Fitting an antibody to an AlpA family regulator

An arginine, with its long arm and flat, positively charged tip, sits beside a lysine in a loop of our target, an AlpA family phage regulatory protein from Xanthomonadaceae. The binder is an antibody Fv with a heavy chain (HC) and a light chain (LC), each numbered sequentially. All structures and binding effects here are computed, not measured.

Target: MSSIPANNWALHSYPTDGSRTYPPDTMLRLNQVCEITGKKKSSLYKAIADGEFPEPKKIGKRAVAWSANVVFQWVAERPSAR

Starting design: VH: QVQLQESGAEVMKPGASVKISCKATGYTFTKYDMEWMKQRPGGGLEYIGEIIPSSGKTYYNEKFKGKATFTADTSSNTAYMQLSSLTSEDSAVYYCAREKDQLLYWGQGTTLTVSS VL: DIELTQSPATLSVTPGDSVSLSCRASQSGDNFVHWYQQKSHEPPRLLIKYESQLQSGIPSRFSGSGSGTDFTLSINSVETEDFGMYFCGQSSDNTITFGGGTKLEIK

Predicted complex (target, then binder):
């Protein structure tokens, strides 16, 4: 039996809405990240500037993206509102 | 402080060619792309295309292929746009702009008048 | 390609009025809308970046908002130096698109 990561649910079934799964290295565009995080685009980029959200990678001339595992790890690390 | 200094106004006859310069200061010239825009009377802005100064690679809006040619001289931190086979439709203000993180910083513009 | 439609084309106001300028994208994109001001005989300059962030050195009477396809530039208590043209712009993967502009003029 090959090793399976302890957090396998995060790698195979990211959002709790149950409608999508992303391979861990899937590159997510800004609109997808906003949908997953519940942030508007402006709030996301403010969080990046404040060091509160991971920076994207360049994937083209004017295109940026985030790996899915980075985004869902951030989501999983959110503290409770209470 | 970023500054983009474009060459002065030009008055040209139809059929001629013109070369507009854009000298960059206040940033590392080869780090960011240089964009070119056209603004006709009435105020509308059109994207012409870009040059990547570090490689000399260019992209042109299809409308301007064969009309515009971009070059860059990294030793003088200057980008150039040549417009060929001028017609009255080329009369406009032409801007260079540095693009950083999708944000444009604009030069002062070069007015081109093409008249017979 | 995404098209940006600005309205109104011209807005005539008296200094002290508050105004809103509209920019609508033909579809939601992965990139931001930015706002530029262009005074008479001057180049455009950046006002609002990333839809809502005020550029350094721009007076706080300017603000930007919007989401999806609808974006707004607001000017609270217009001053005489604010008259001129306002453009929204958006860089996409392969191009840069501008709205047709809104002229803010004295009534």
């Amino acid at each position: 039996m090959s090793s399976i990561p302890a957090n396998n649910w995060a790698l195979h079934s990211y959002p709790t809405d149950g409608s999508r799964t992303y391979p861990p290295d899937t590159m997510l565009r800004l609109n997808q990240v906003c949908e997953i995080t519940g942030k508007k685009k402006s709030s996301l980029y403010k969080a990046i500037a404040d060091g509160e959200f991971p920076e994207p990678k360049k994937i083209g001339k004017r295109a940026v993206a985030w790996s899915a595992n980075v985004v869902f790890q951030w989501v999983a690390e959110r503290p409770s509102a209470r | 402080q970023v500054q983009l200094q474009e060459s002065g106004a030009e008055v040209m006859k139809p059929g001629a060619s013109v070369k507009i310069s854009c000298k960059a200061t206040g940033y590392t010239f080869t780090k960011y792309d240089m964009e070119w825009m056209k603004q006709r009377p009435g105020g509308g802005l059109e994207y012409i295309g870009e040059i990547i100064p570090s490689s000399g690679k260019t992209y042109y809006n299809e409308k301007f292929k064969g009309k515009a040619t971009f070059t860059a001289d990294t030793s003088s931190n200057t980008a150039y746009m040549q417009l060929s086979s001028l017609t009255s439709e080329d009369s406009a203000v032409y801007y260079c702009a540095r693009e950083k993180d999708q944000l444009l910083y604009w030069g002062q513009g070069t007015t081109l008048t093409v008249s017979s | 390609d995404i098209e940006l439609t600005q309205s109104p084309a011209t807005l005539s106001v008296t200094p002290g009025d508050s105004v809103s300028l509209s920019c609508r994208a033909s579809q939601s994109g992965d990139n931001f809308v930015h706002w530029y001001q262009q005074k008479s005989h001057e180049p455009p300059r950046l006002l609002i970046k990333y839809e809502s962030q005020l550029q350094s050195g721009i007076p706080s009477r300017f603000s930007g908002s919007g989401s999806g396809t609808d974006f707004t530039l607001s000017i609270n208590s217009v001053e005489t130096e604010d008259f001129g043209m306002y453009f929204c712009g958006q860089s996409s993967d392969n191009t840069i698109t501008f709205g047709g502009g809104t002229k803010l003029e004295i009534k």

The starting design, which has no reliable pose on the target, is our first lead.

Step 1. Problem: What comes of threonine in place of both LC Glu51 and LC Ser52? Solution: The pair is predicted to destabilize the complex relative to the start. Neither version docks convincingly, so contacts cannot explain the difference.

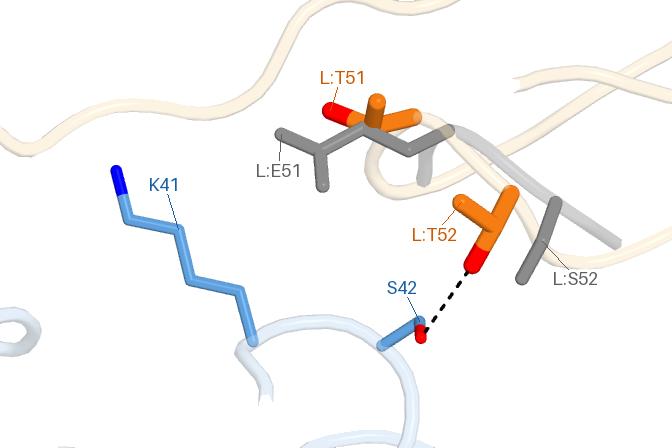
Threonines at LC 51 and 52 with target Lys41 and Ser42; close-ups show old side chains in gray, new ones in orange and target residues in blue. These views use one predicted model apiece and draw its polar contacts as dashes; a bond that most other predictions lack is treated as absent in the text.

Step 2. Problem: How about glutamine in place of HC Glu35 and asparagine in place of HC Glu99? Solution: These mutations are also predicted to destabilize the complex. They remove negative charge that might suit a basic target, but there is still no dependable pose to inspect.

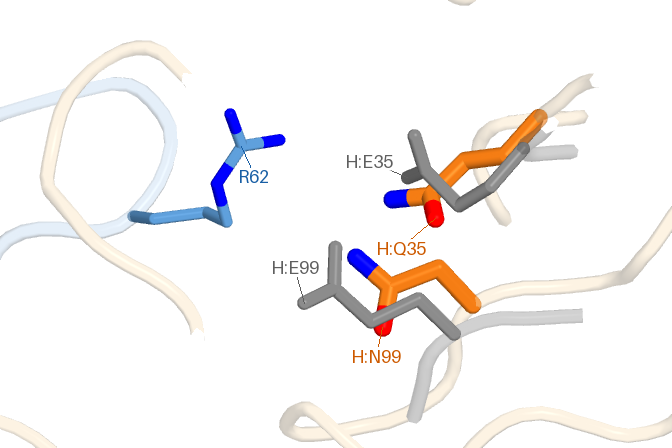
HC Gln35 and Asn99 with target Arg62.

Step 3. Problem: What if asparagine stands in place of both HC Tyr59 and LC Asp30? Solution: The change is predicted to stabilize the complex and becomes the current lead. A pose emerges, with LC Asn30, in CDR-L1, resting against target Arg29 and Asn31 and hydrogen bonding to the backbone of target Leu30 and Asn31. An amide can donate hydrogen bonds, which aspartate normally cannot. HC Asn59 makes no lasting contact, though losing the tyrosine could matter too.

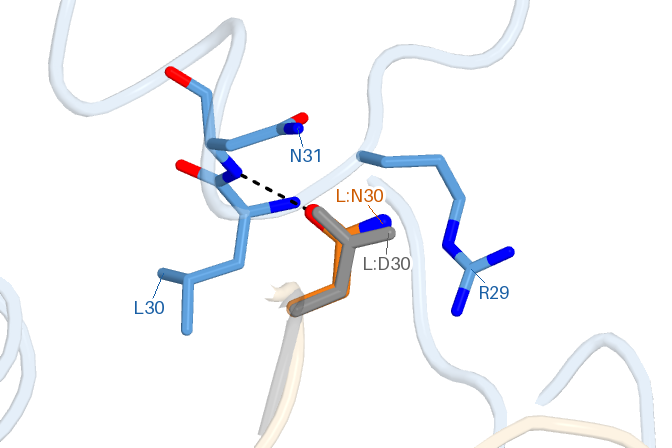
Asparagine in place of LC Asp30, with target Arg29, Leu30 and Asn31.

Step 4. Problem: What follows from aspartate in place of LC Asn31 and glutamine in place of LC Glu51? Solution: Strong destabilization is predicted, with no trustworthy pose. In the current lead, LC Asn31 hydrogen bonds to the backbone of target Arg62 and, through its own backbone, to target Lys41. LC Glu51 forms a salt bridge with that lysine, which neutral glutamine cannot replicate.

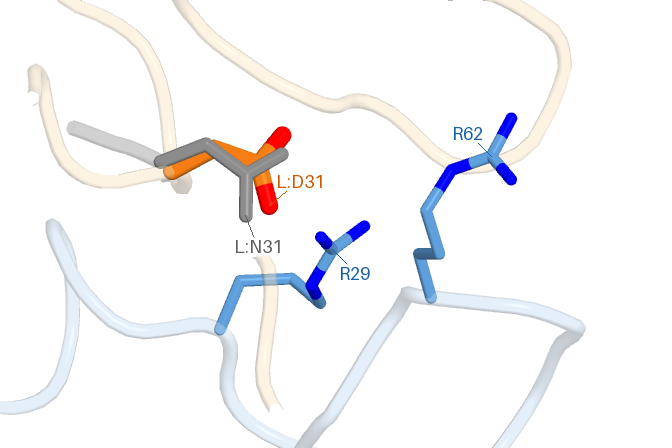
Aspartate in place of LC Asn31, with target Arg29 and Arg62.

Step 5. Problem: Does the complex favor leucine in place of LC Glu51 and isoleucine in place of LC Thr95? Solution: This combination is predicted to destabilize it greatly, and docking becomes uncertain. LC Thr95 only grazed target Arg62, while leucine again removes the charge facing target Lys41. That lost salt bridge is a plausible common cause.

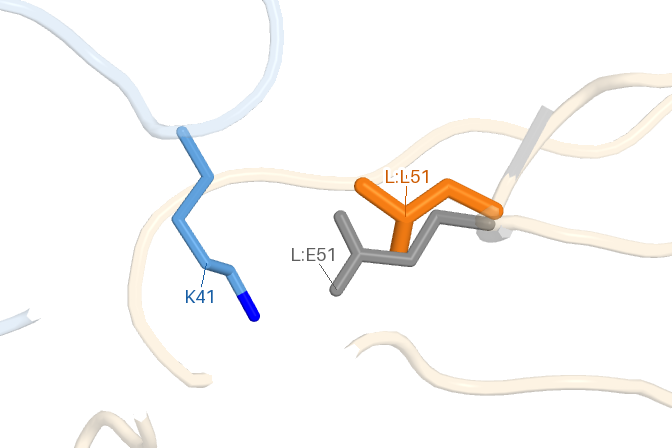
LC Leu51 with target Lys41, the variant overlaid on the earlier pose.

Step 6. Problem: What happens with asparagine in place of HC Asp33 and lysine in place of LC Ser92? Solution: The prediction is a much less stable complex, without a clear pose. HC Asp33 had formed a salt bridge with target Lys61, and the LC Ser92 backbone had bonded to target Arg62. Both mutations make the binder more positive near a positive loop, which may repel it.

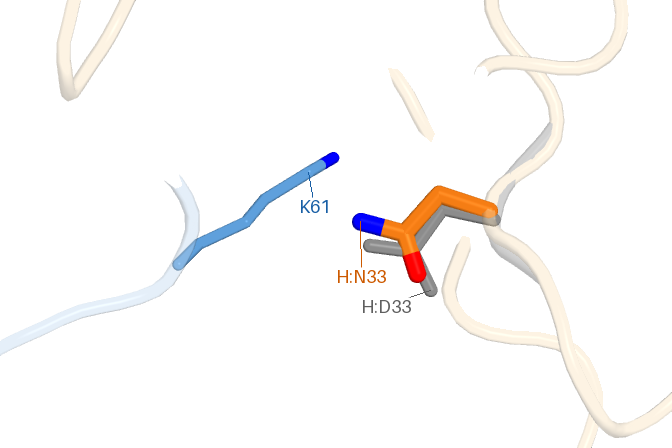
HC Asn33 with target Lys61, the variant overlaid on the earlier pose.

Step 7. Problem: How do tyrosine in place of LC Asn30 and glycine in place of LC Asn94 fare? Solution: They are predicted to destabilize the complex severely, leaving no reliable pose. LC Asn94 merely brushed target Arg62, but LC Asn30 held the backbone of target Leu30 and Asn31. A bulky ring probably cannot reproduce those bonds.

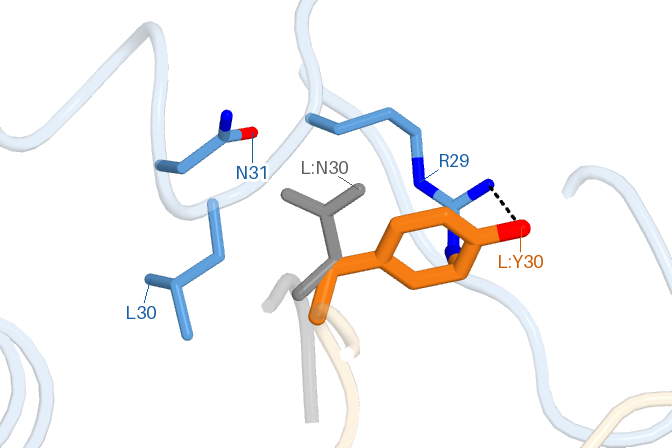
Tyrosine in place of LC Asn30, with target Arg29, Leu30 and Asn31.

Step 8. Problem: What about lysine in place of HC Gln102 and valine in place of LC Phe32? Solution: Together they are predicted to stabilize the complex greatly, and this is now the current lead. Where glutamine hardly reached target Arg62, HC Lys102 in CDR-H3 bonds to its backbone and lies against target Val64, apparently outweighing the nearby like charge. LC Val32 keeps phenylalanine's contact with target Tyr45 but leaves target Lys41. Elsewhere, HC Asp33 and Glu35 lose their salt bridges to target Lys61, and Asp33 pairs with target Lys58. HC Asp101 meets target Tyr45, and the LC Gly29 backbone bonds to target Asn31. Neither mutation can be credited alone.

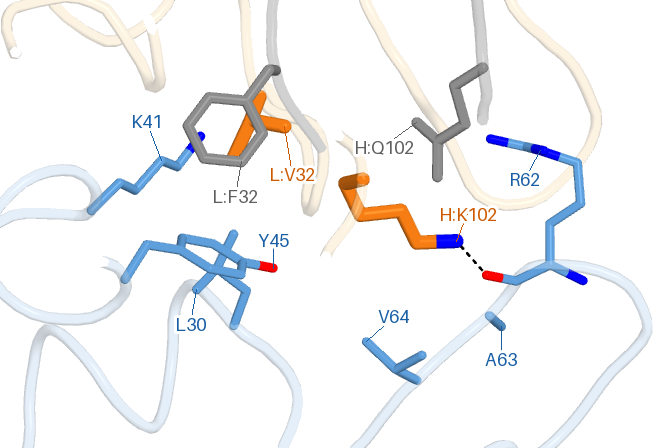
HC Lys102 and LC Val32 with target Lys41, Tyr45, Arg62 and Val64.

Step 9. Problem: What is the effect of glutamate in place of HC Asn59 and tryptophan in place of HC Glu99? Solution: The complex is predicted to be far less stable. HC 59, which by now touches target Lys61, gains a salt bridge to it. However, HC Trp99 only leans on target Arg62 where glutamate paired with its charge, and HC Lys102 loses its contacts. Those losses seem to dominate.

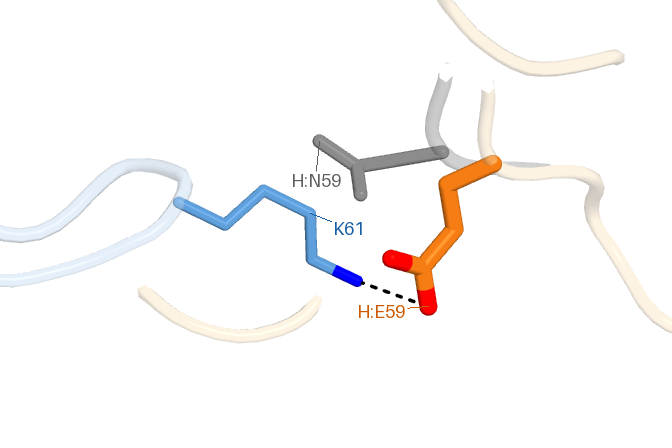
Glutamate in place of HC Asn59, with target Lys61.

Step 10. Problem: What do tryptophan in place of LC Gln53 and glutamate in place of LC Ser91 bring? Solution: A large destabilization is predicted. LC Trp53 trades a hydrogen bond to the target Ser42 backbone for contact with target Tyr45 and Lys46. LC Glu91 bridges to target Arg62, which serine scarcely touched, but HC Glu99 loses its own bridge there. HC Asp33 also returns from target Lys58 to Lys61. The new contacts appear to displace better ones.

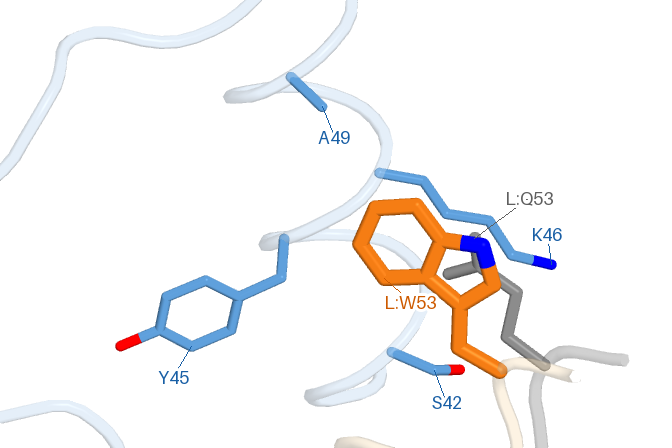
Tryptophan in place of LC Gln53, with target Ser42, Tyr45 and Lys46.

Step 11. Problem: How does the complex respond to asparagine in place of HC Glu99 and glutamate in place of HC Lys102? Solution: It is predicted to be sharply destabilized, with no convincing pose. Glutamate at 102 might seem a natural partner for target Arg62, but it cannot donate lysine's hydrogen bond to the backbone. The charge behind the HC Glu99 salt bridge is gone too.

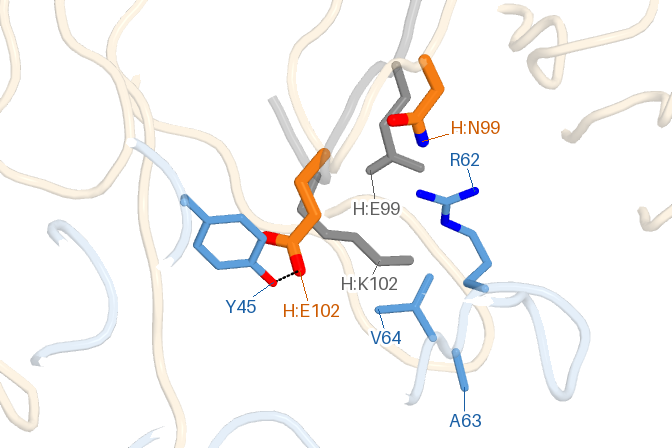
HC Asn99 and Glu102 with target Tyr45, Arg62, Ala63 and Val64.

Step 12. Problem: What results from glycine in place of HC Glu35 and isoleucine in place of LC Gly29? Solution: These are predicted to destabilize the complex heavily, and the pose becomes unreliable. HC Glu35 supplied another salt bridge to target Arg62. The LC Gly29 backbone bonded to target Asn31 and Lys41, a close approach that a branched side chain may obstruct.

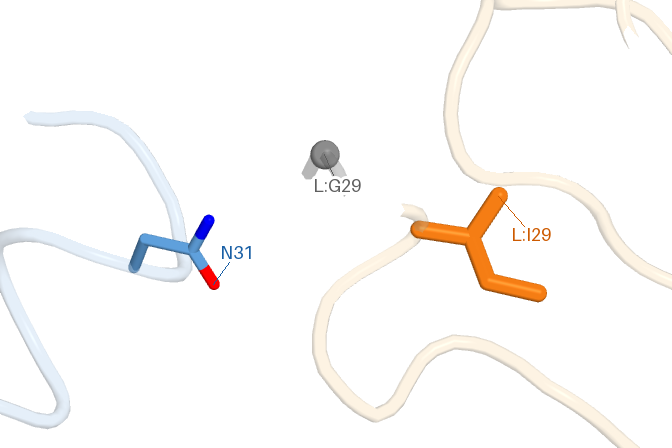
LC Ile29 with target Asn31, the variant overlaid on the earlier pose.

Step 13. Problem: What about asparagine in place of LC Gln53 and tryptophan in place of LC Ser92? Solution: Predicted stability is essentially unchanged, so the current lead stays. LC Asn53 retains the bond to the target Ser42 backbone and also nestles against that residue. LC 92 bonds to target Arg62 through its own backbone, which may explain why tryptophan is tolerated.

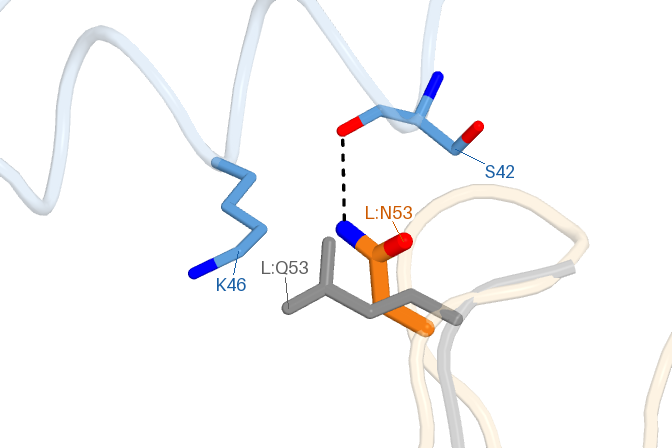
Asparagine in place of LC Gln53, with target Ser42 and Lys46.

Step 14. Problem: What comes of glutamine in place of LC Ser92 and tryptophan in place of LC Thr95? Solution: The pair is predicted to destabilize the complex greatly, and no firm pose remains. Since LC 92 has already accepted a large residue, suspicion falls on LC Trp95, which may crowd target Arg62 where threonine just skimmed it.

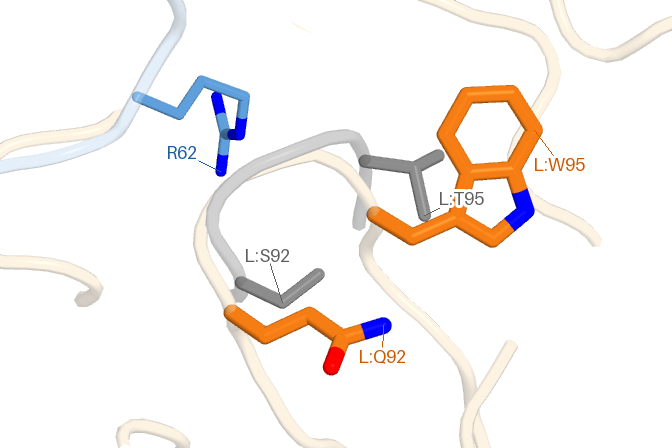
LC Gln92 and Trp95 with target Arg62.

Step 15. Problem: How do leucine in place of HC Asp101 and asparagine in place of LC Gln53 perform? Solution: They are predicted to stabilize the complex and join the current lead. Aspartate touched only target Tyr45, whereas HC Leu101 also reaches target Ile48, Glu55 and Pro56, a largely nonpolar patch. LC Asn53 behaves as in step 13, while LC Tyr50 loses contact with target Ser42. Better nonpolar packing is a plausible reason, although leucine is never tested alone.

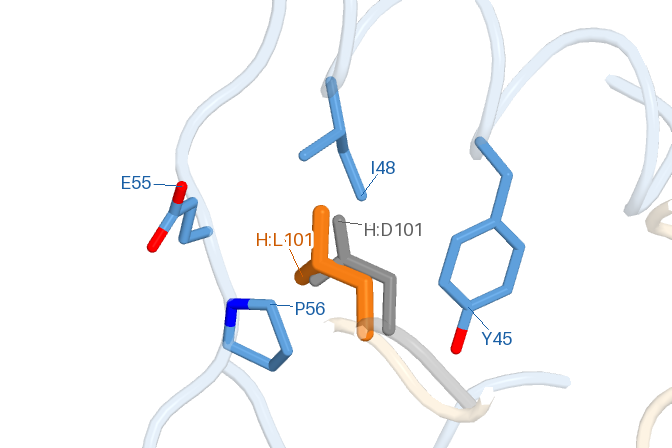
Leucine in place of HC Asp101, with target Tyr45, Ile48, Glu55 and Pro56.

Step 16. Problem: What happens with tyrosine in place of HC Asp33 and valine in place of LC Asn30? Solution: Predicted stability falls steeply. HC Tyr33 touches target Lys58 but forfeits the salt bridge. LC Val30 loses the bonds to the backbone of target Leu30 and Asn31 and only grazes target Lys41. LC Gly29 loses its bonds as well, suggesting that CDR-L1 has come loose.

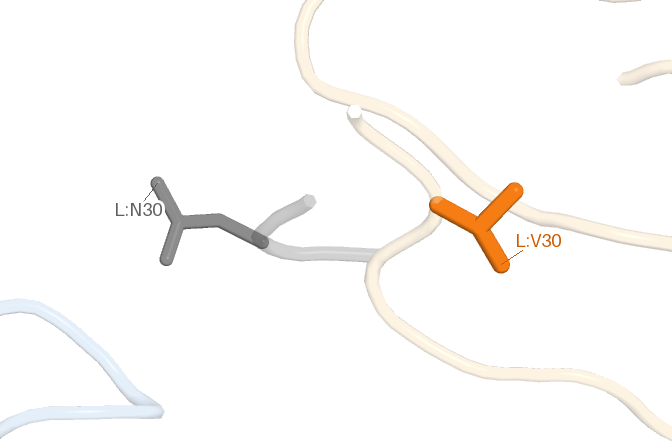
Valine in place of LC Asn30, with the old binder overlaid on the new pose and no target residue near enough to draw.

Step 17. Problem: What is the effect of threonine in place of LC Ser52 and aspartate in place of LC Ser92? Solution: The complex is predicted to be about as stable, and the current lead stands. Threonine preserves the hydroxyl and the hydrogen bond to target Ser42, while the LC 92 backbone still bonds to target Arg62. Small gains and losses elsewhere apparently cancel.

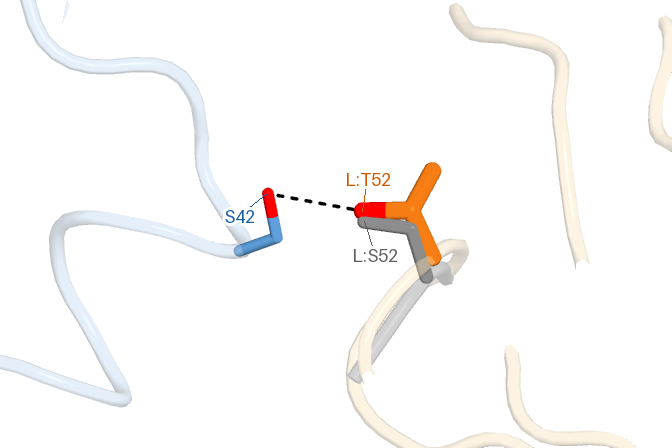
Threonine in place of LC Ser52, with target Ser42.

Step 18. Problem: What follows from asparagine in place of HC Lys102 and alanine in place of LC Asp93? Solution: These mutations are predicted to destabilize the complex severely, leaving its pose in doubt. Asparagine may be too short to match lysine's reach to the target Arg62 backbone and Val64. Alanine cannot keep the salt bridge from LC Asp93 to target Arg29.

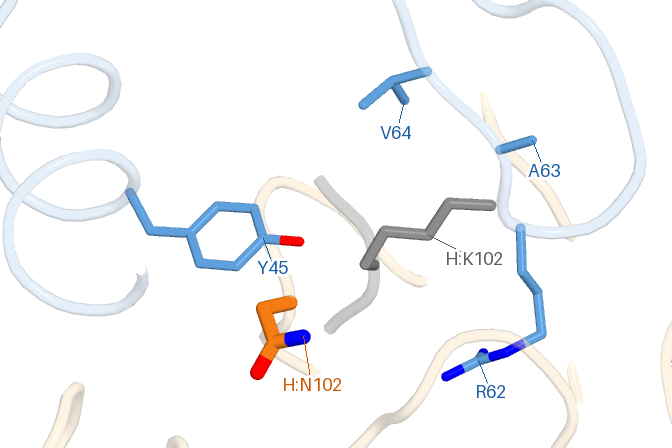
Asparagine in place of HC Lys102, with target Tyr45, Arg62, Ala63 and Val64.

The best design overall is that of step 15, carrying HC Asn59, Leu101 and Lys102 with LC Asn30, Val32 and Asn53. It has a confidently modelled interface and is predicted to form a far more stable complex than the start.

Final design: VH: QVQLQESGAEVMKPGASVKISCKATGYTFTKYDMEWMKQRPGGGLEYIGEIIPSSGKTNYNEKFKGKATFTADTSSNTAYMQLSSLTSEDSAVYYCAREKLKLLYWGQGTTLTVSS VL: DIELTQSPATLSVTPGDSVSLSCRASQSGNNVVHWYQQKSHEPPRLLIKYESNLQSGIPSRFSGSGSGTDFTLSINSVETEDFGMYFCGQSSDNTITFGGGTKLEIK

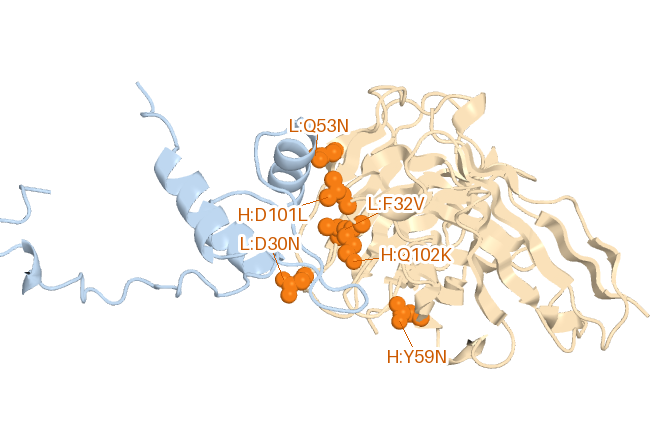
The whole final complex, target in pale blue and binder in pale orange, with side chains that differ from the start as orange spheres.

So what does this target want? The predictions favor acids facing its basic residues: HC Glu35, Glu50 and Glu99 around target Arg62, HC Asp33 at target Lys58, LC Glu51 at target Lys41 and LC Asp93 at target Arg29. They favor hydrogen bond donors for its exposed backbone, long at HC Lys102 and compact at LC Asn30 and Asn53. Target Tyr45 suits nonpolar neighbors such as HC Leu101 and LC Val32, and target Ser42 suits a small hydroxyl residue at LC 52. LC 92 accepts some, perhaps not all, replacements.

Because the mutations come in pairs, these individual preferences are inferences. Still, the predictions argue against removing those acids, adding bulk at LC 29, 30, 53 or 95, or gaining a new salt bridge at the cost of an established one to target Arg62.